The target is long-chain-fatty-acid--CoA ligase from Strongyloidea: MSYREVEAKVSVVAAGLKDLATGDEPKVVIFAETRAHWLITALACFRANIPIVTVYATLGEDAIAHAIDETGSSILVTSSELLVKVVNLGKRCASLHTLVYFPKVDKAAPEPDLTQFQYVYIT

The starting nanobody, numbered sequentially like the target, is: EVQLVESGGGLVQPGGSLRLSCTASGMIFKLKAMGWYRQAPGNQRELAATITNKGTTTYADSVKGRFTISRDKNTVYLQMNSLKPEDTAVYYCHLESGHFRHGTLDYWGQGTQVTVSS

The predicted pose of the binder on its target:
Amino acid sequence: MSYREVEAKVSVVAAGLKDLATGDEPKVVIFAETRAHWLITALACFRANIPIVTVYATLGEDAIAHAIDETGSSILVTSSELLVKVVNLGKRCASLHTLVYFPKVDKAAPEPDLTQFQYVYIT
Amino acid sequence: EVQLVESGGGLVQPGGSLRLSCTASGMIFKLKAMGWYRQAPGNQRELAATITNKGTTTYADSVKGRFTISRDKNTVYLQMNSLKPEDTAVYYCHLESGHFRHGTLDYWGQGTQVTVSS
């Protein structure tokens, strides 16, 4: 991925996150493996002046729920591979209503039902 | 903002084949469907083929059995076999998405020319 491709993705994601981030003091929780889209998401949040909370991809549902509840975040950004770990958080975390997810590296990764969420795919 | 980039158009002999592809980029809110429309000179733009997020396909009667649509996430393909002069048109990629605030959003590509001629 070229630096021009990264810049273009950061700009598009920043505009999209700004559109999604409504209300007072919006925050984004990122629960994903450290790779290109993780960095693109972080840079987009910085550009849009959206505070970011990171949760290591190896942590479990309790840690993710804690991060969401402590911050009151409505937006969770994750990878396609990790969707299965987070789909139940919509019922558990009252503030969470938007899932933003990016492409899987593992083609075999299952894709759970996301219809309870406002789901958004970052290409 | 979603952008659609098409490829695969060109000039072919009658009976030939082409494969069109179209890739969507950006942030895609609830993708509902992707498809191909075509417009021949002097005609209105018409549906050629669509595929929904659930995999349901729809074809115009004029292309059934000759065209096959398929989709892999944000990329849609149109395999066009047994091409006829009447398939000559500009083919446009289409994406339908659902935005929680703005409702149904339709995105269109710039079009790719398909010409079937001797």
């Amino acid at each position: 991925m070229s630096y021009r491709e990264v810049e273009a993705k950061v700009s598009v994601v920043a505009a999209g996150l700004k559109d999604l981030a409504t209300g007072d003091e919006p925050k984004v929780v990122i629960f994903a493996e450290t790779r290109a889209h993780w960095l693109i998401t972080a840079l987009a949040c910085f550009r849009a002046n959206i505070p970011i909370v990171t949760v290591y991809a190896t942590l479990g549902e309790d840690a993710i729920a804690h991060a969401i509840d402590e911050t009151g975040s409505s937006i969770l950004v994750t990878s396609s591979e990790l969707l299965v770990k987070v789909v139940n958080l919509g019922k558990r975390c009252a503030s969470l209503h938007t899932l933003v997810y990016f492409p899987k590296v593992d083609k075999a990764a299952p894709e759970p039902d996301l219809t309870q969420f406002q789901y958004v795919y970052i290409t | 903002e979603v952008q659609l980039v098409e490829s695969g158009g060109g000039l072919v002999q009658p009976g030939g084949s082409l494969r069109l592809s179209c890739t969507a980029s950006g942030m895609i809110f609830k993708l509902k469907a992707m498809g191909w429309y075509r417009q021949a000179p002097g005609n209105q733009r018409e549906l050629a083929a669509t595929i929904t997020n659930k995999g349901t396909t729809t074809y115009a009667d004029s292309v059934k059995g000759r065209f096959t649509i398929s989709r892999d996430k944000n990329t849609v393909y149109l395999q066009m076999n047994s091409l006829k002069p009447e398939d000559t048109a500009v083919y446009y990629c289409h994406l339908e998405s659902g935005h929680f605030r703005h409702g149904t959003l339709d995105y269109w590509g710039q079009g790719t020319q398909v010409t079937v001629s001797s």

Nothing here is measured: all structures and outcomes are computed predictions.

## Trial 1: Positions 29, 100 and 101

Problem: Is it true that giving the binder leucine in place of Phe29, valine in place of Phe100 and lysine in place of Arg101 would leave binding unaffected?

Solution: No, predicted binding drops sharply. Both phenylalanines rest against target Leu20, and neither smaller replacement does. Lysine keeps arginine's hydrogen bond to the backbone of target Asp19 but loses the salt bridge. Any of these losses could contribute, and the starting design remains the running best.

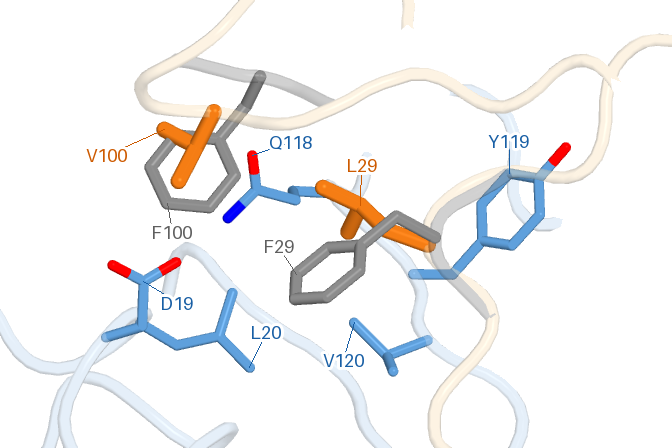
Leucine in place of Phe29 and valine in place of Phe100, with old side chains gray, new ones orange, and target residues, including Leu20, Gln118 and Val120, blue. These views use one predicted model apiece and draw its polar contacts as dashes; the description keeps to bonds found in a majority of the models.

## Trial 2: Positions 26, 28 and 101

Problem: How is the thermodynamic favourability of binding affected by methionine in place of Gly26, threonine in place of Ile28 and serine in place of Arg101?

Solution: It is predicted to go down steeply. In the running best, Gly26 and Ile28 of CDR1 form backbone hydrogen bonds with target Thr123 and Tyr121, respectively, while Arg101 of CDR3 pairs with target Asp19. The variant cannot be placed reliably on the target, so its contacts are unknown.

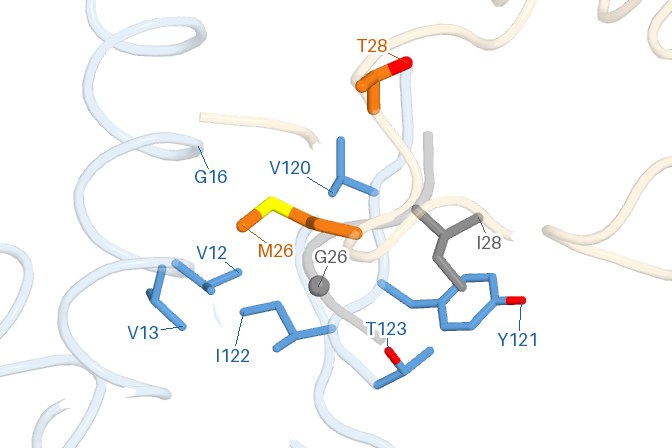
Methionine in place of Gly26 and threonine in place of Ile28, with target Tyr121, Ile122 and Thr123.

## Trial 3: Positions 28, 29 and 100

Problem: Is the variant with valine in place of Ile28, tyrosine in place of Phe29 and tyrosine in place of Phe100 better, worse, or the same as the running best?

Solution: Far worse, by prediction, and no dependable binding arrangement emerges. The edits shorten a side chain that lies against target Thr123 and add hydroxyls to the rings touching target Leu20. Their separate effects cannot be told apart.

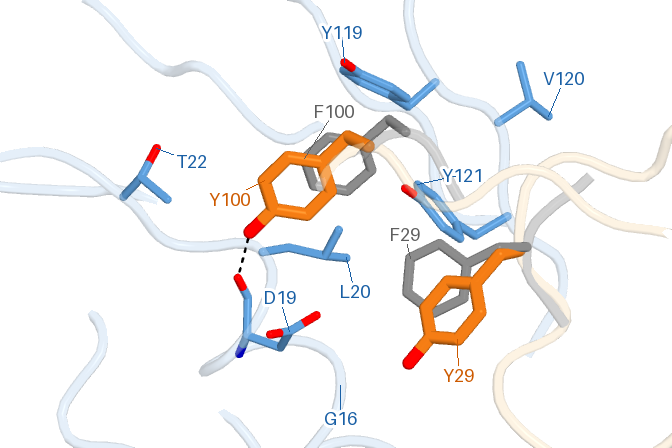
Tyrosines in place of Phe29 and Phe100, with target Asp19, Leu20 and Val120.

## Trial 4: Positions 27, 53 and 100

Problem: Would phenylalanine in place of Met27, serine in place of Asn53 and aspartate in place of Phe100 leave binding unaffected?

Solution: No, predicted binding rises, and all three edits enter the running best. Like methionine, Phe27 touches target Val13, Gly16, Val120 and Ile122, but it trades target Val12 for Leu17, Leu20 and Val100. The ring plausibly fills this hydrophobic pocket between helix and strand more completely.

The binder's Asp100 gives up target Leu20, stays against Gln118 and adds a hydrogen bond to it through its own backbone. In CDR2, Asn53 only grazes target Tyr119, and serine makes no lasting contact. This trial alone cannot divide the credit.

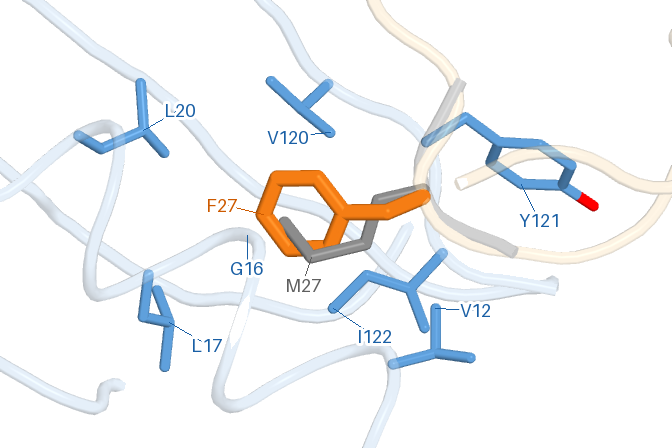
Phenylalanine in place of Met27, with target Leu17, Leu20, Val120 and Ile122.

## Trial 5: Positions 28, 29 and 100

Problem: How does the favourability of binding respond to leucine in place of Ile28, proline in place of Phe29 and serine in place of Asp100?

Solution: It falls greatly in the prediction. The binder shifts: its residue 28 pairs with the backbone of target Ile122 instead of Tyr121, and its Lys30 loses backbone pairing with target Tyr119. Pro29 lies against target Tyr121 instead of Leu20 and Val120, and Ser100 lets go of target Gln118. Proline suits strands poorly and may disturb the alignment, though it is not tested alone.

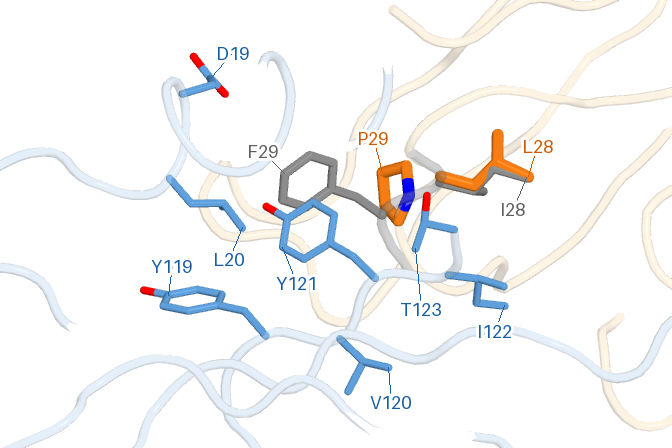
Leucine in place of Ile28 and proline in place of Phe29, along target Tyr119 to Thr123.

## Trial 6: Position 99

Problem: Can you tell me whether threonine in place of His99 makes binding better, worse, or the same?

Solution: Much worse, as modelled. In the running best, this CDR3 histidine forms a hydrogen bond with target Asp19. Threonine may be too short to reach, or its branching may reshape the loop, but the variant yields no trustworthy complex in which to check.

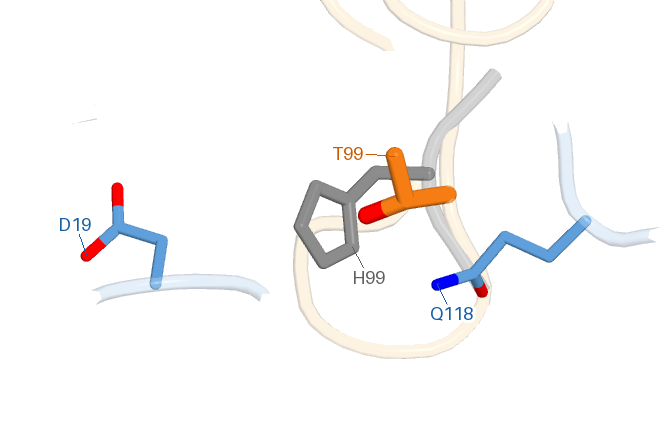
Threonine in place of His99, with target Asp19 and Gln118.

## Trial 7: Positions 27, 30 and 100

Problem: Is it true that methionine in place of Phe27, tyrosine in place of Lys30 and phenylalanine in place of Asp100 would leave binding unaffected?

Solution: No, binding is expected to drop a long way, and the binder's placement becomes uncertain. Two edits undo changes from trial 4, in the pocket and beside target Gln118. The other puts a bulky ring where lysine lies along target Tyr119. No single edit can be blamed.

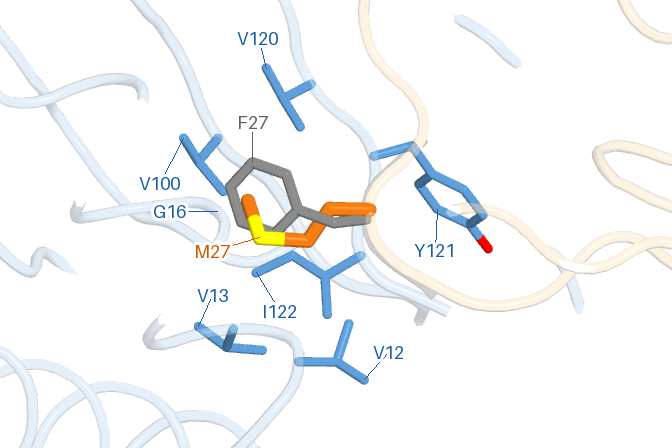
Methionine in place of Phe27, with target Val12, Val13, Val100 and Ile122.

## Trial 8: Position 31

Problem: How is the thermodynamic favourability of binding affected by aspartate in place of Leu31?

Solution: The computed favourability goes down sharply, leaving no convincing bound arrangement. Leu31 only brushes target Tyr119, so direct contacts do not explain the loss. Perhaps a charge here unsettles the shape of CDR1.

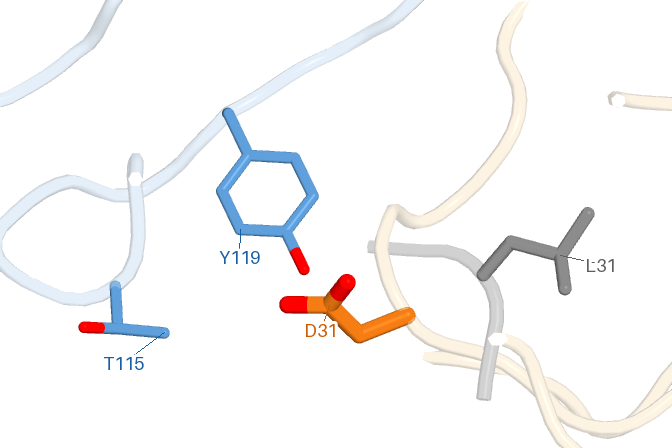
Aspartate in place of Leu31, laid onto the earlier design's pose, with target Thr115 and Tyr119.

## Trial 9: Position 27

Problem: With tyrosine in place of Phe27, is binding better, worse, or the same as for the running best?

Solution: Far worse, the prediction says. Tyrosine occupies the same pocket and keeps the old contacts except target Leu17. The likely cost is its hydroxyl, which must shed water to sit among hydrocarbon side chains that offer no hydrogen bond in return.

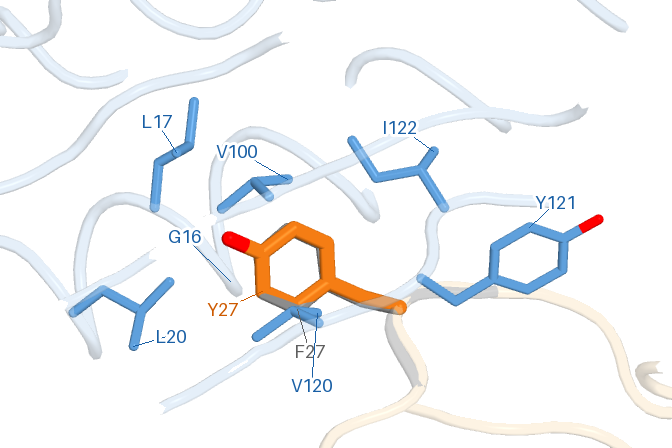
Tyrosine in place of Phe27, with target Leu17, Leu20, Val100 and Val120.

## Trial 10: Positions 29 and 31

Problem: Would binding be unaffected by tyrosine in place of Phe29 and isoleucine in place of Leu31?

Solution: No, modelled binding rises, and both edits join the running best. Tyr29 stays against target Leu20 and Val120, loses Gln118 and gains a hydrogen bond to Asp19. Unlike the hydroxyl at binder position 27, this one has a polar partner nearby. Ile31 loses the faint contact with target Tyr119 but remains hydrophobic.

Either edit could supply the gain. Tyr29 also appears in the losing variant of trial 3, so the accompanying residues seem to matter.

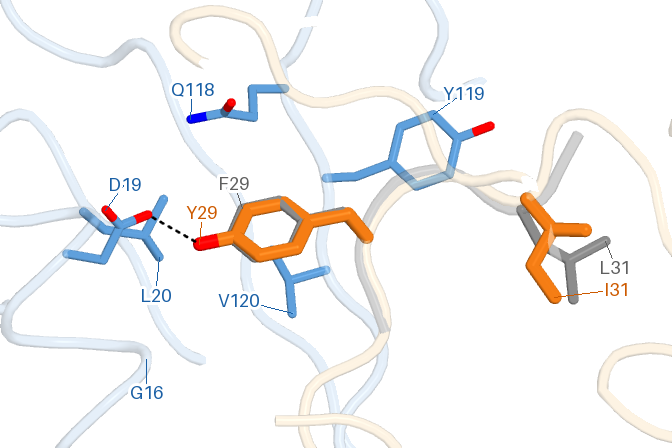
Tyrosine in place of Phe29 and isoleucine in place of Leu31, with target Asp19, Leu20, Tyr119 and Val120.

## Trial 11: Positions 26, 29 and 30

Problem: What happens to the favourability of binding with histidine in place of Gly26, leucine in place of Tyr29 and arginine in place of Lys30?

Solution: It is predicted to fall heavily. Gly26 and Lys30 hold the ends of the binder's backbone pairing, at target Thr123 and Tyr119, and leucine cannot reproduce tyrosine's hydrogen bond to target Asp19. Without a reliable structure for the variant, the cause remains open.

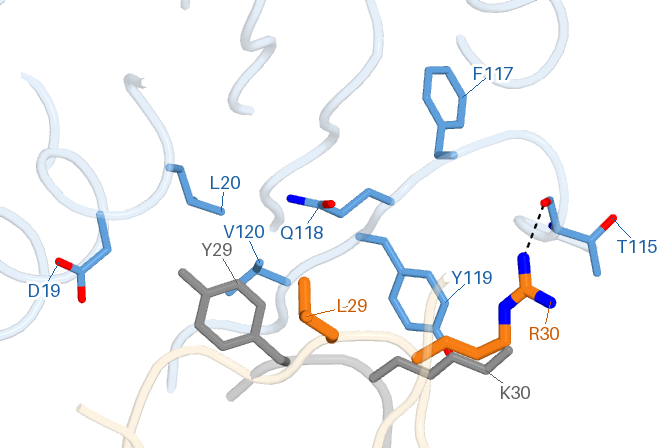
Leucine in place of Tyr29 and arginine in place of Lys30, with target Asp19, Leu20, Thr115 and Tyr119.

## Trial 12: Position 27

Problem: Is the variant with only methionine in place of Phe27 better, worse, or the same as the running best?

Solution: Worse in predicted binding. Methionine regains target Val12 but loses Leu17 and Leu20. Hydrogen bonds from binder Tyr29 to target Asp19 and from binder Asp100 to target His97 also disappear. This isolated reversal shows that phenylalanine contributes in its own right, probably because a broad nonpolar ring fills the pocket better than a slender, flexible chain.

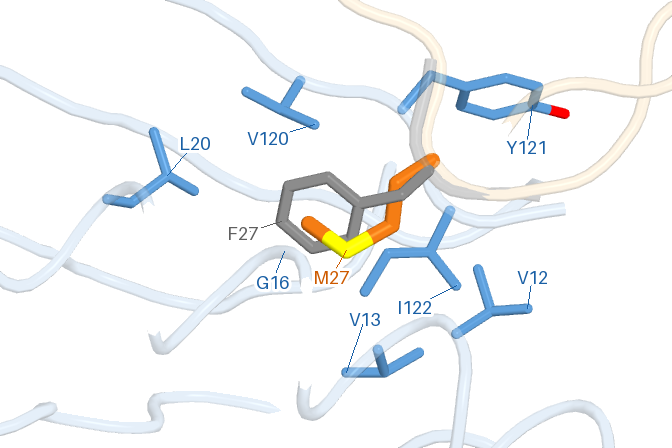
Methionine in place of Phe27, with target Val12, Val13, Leu20 and Ile122.

## Trial 13: Positions 28, 99 and 100

Problem: Is it true that valine in place of Ile28, methionine in place of His99 and glycine in place of Asp100 would leave binding unaffected?

Solution: No, computed binding drops steeply, with no well-defined complex. Valine trims the side chain resting on target Tyr121, while the other edits remove the groups that hydrogen-bond to target Asp19 and His97. Glycine may also loosen CDR3, but these effects cannot be separated.

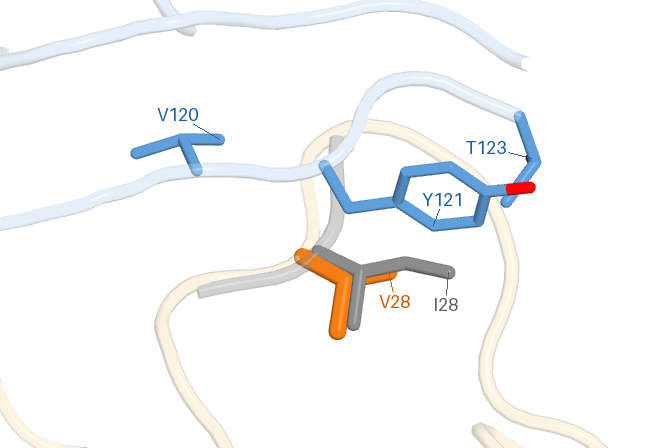
Valine in place of Ile28, with target Val120, Tyr121 and Thr123.

## Trial 14: Position 28

Problem: How is the thermodynamic favourability of binding affected by histidine in place of Ile28?

Solution: It is expected to go down greatly. Ile28 meets target Tyr121 through both backbone pairing and packing, and its branched, nonpolar side chain favours a strand shape. The more polar histidine may serve both roles less well, although the variant's placement is too uncertain to confirm this.

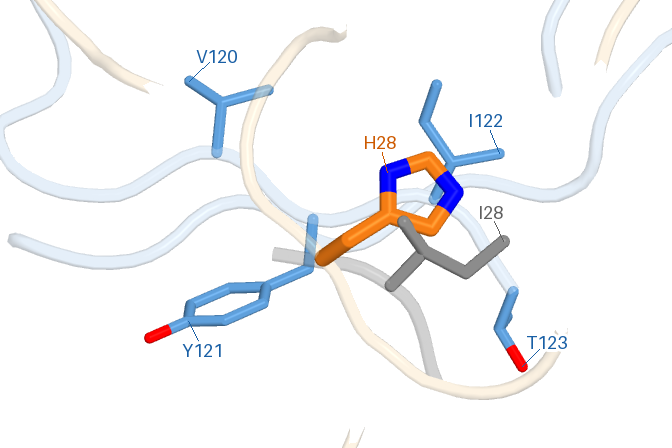
Histidine in place of Ile28, along target Val120 to Thr123.

## Trial 15: Position 102

Problem: Can you tell me whether valine in place of His102 makes binding better, worse, or the same?

Solution: Better, as predicted, and this becomes the running best. His102 in CDR3 forms a hydrogen bond with target Asp19, which valine merely skims. Binder His99 gains packing against target Gln118, while binder Tyr29 and Asp100 lose their hydrogen bonds to target Asp19 and His97. The contacts do not readily explain the gain; the loop may simply settle more comfortably.

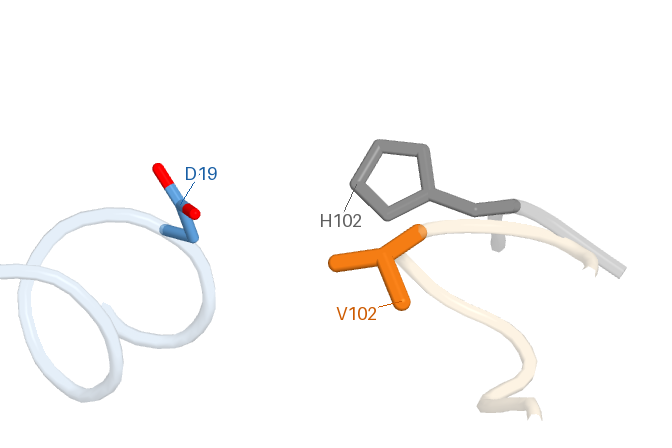
Valine in place of His102, with target Asp19.

## Trial 16: Positions 27 and 100

Problem: Would methionine in place of Phe27 and leucine in place of Asp100 leave binding unaffected?

Solution: No, predicted binding drops sharply. Methionine again loses target Leu17 and Leu20, while leucine preserves the contacts with target Gln118. Binder Lys30 loses its hydrogen bonds to the backbone of target Thr115 and Phe117, and new polar contacts with target Asp19 and Glu111 do not compensate. The fall exceeds that of trial 12, hinting that leucine adds a cost, though the running best differs.

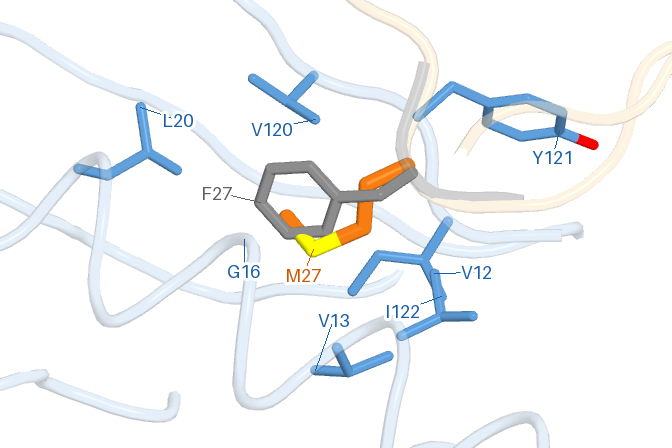
Methionine in place of Phe27, with target Val12, Gly16, Leu20 and Val120.

## The overall best and what the target wants

The design from trial 15 is the overall best, predicted to bind far better than the start: EVQLVESGGGLVQPGGSLRLSCTASGFIYKIKAMGWYRQAPGNQRELAATITSKGTTTYADSVKGRFTISRDKNTVYLQMNSLKPEDTAVYYCHLESGHDRVGTLDYWGQGTQVTVSS

It carries forward Phe27, Tyr29, Ile31, Ser53, Asp100 and Val102.

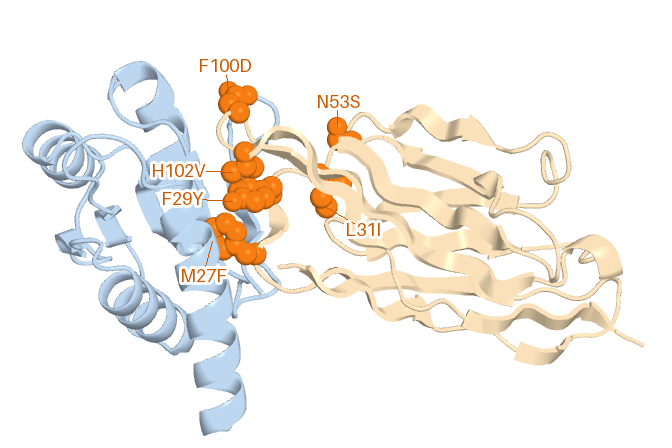
The whole final complex, with the target pale blue, the binder pale orange and the side chains that differ from the start as orange spheres.

The predictions favour a CDR1 that runs alongside the target's strand, with binder Gly26, Ile28 and Lys30 pairing backbone to backbone with target Thr123, Tyr121 and Tyr119. Between them, binder position 27 does best with a nonpolar aromatic ring in the pocket, and position 29 with a ring over target Leu20 and Val120. Position 31 appears to need a hydrophobic side chain despite having little contact. The binder's framework adds Lys73 and Asn74 against target Tyr121.

In CDR3, the favoured combination sets His99 against target Leu20, Thr98 and Gln118, Asp100 against target Gln118, and Arg101 against target Leu20, Ser74 and His97, followed by the small, nonpolar Val102. Support for particular side chains at binder positions 26, 29, 30, 53, 100 and 101 is less direct, since none is edited alone.

The predictions argue against tyrosine or methionine at binder position 27, histidine at 28, aspartate at 31 and threonine at 99, and probably against proline within the paired strand. They appear to reward a well-filled hydrophobic pocket and intact backbone pairing more consistently than extra hydrogen bonds to target Asp19.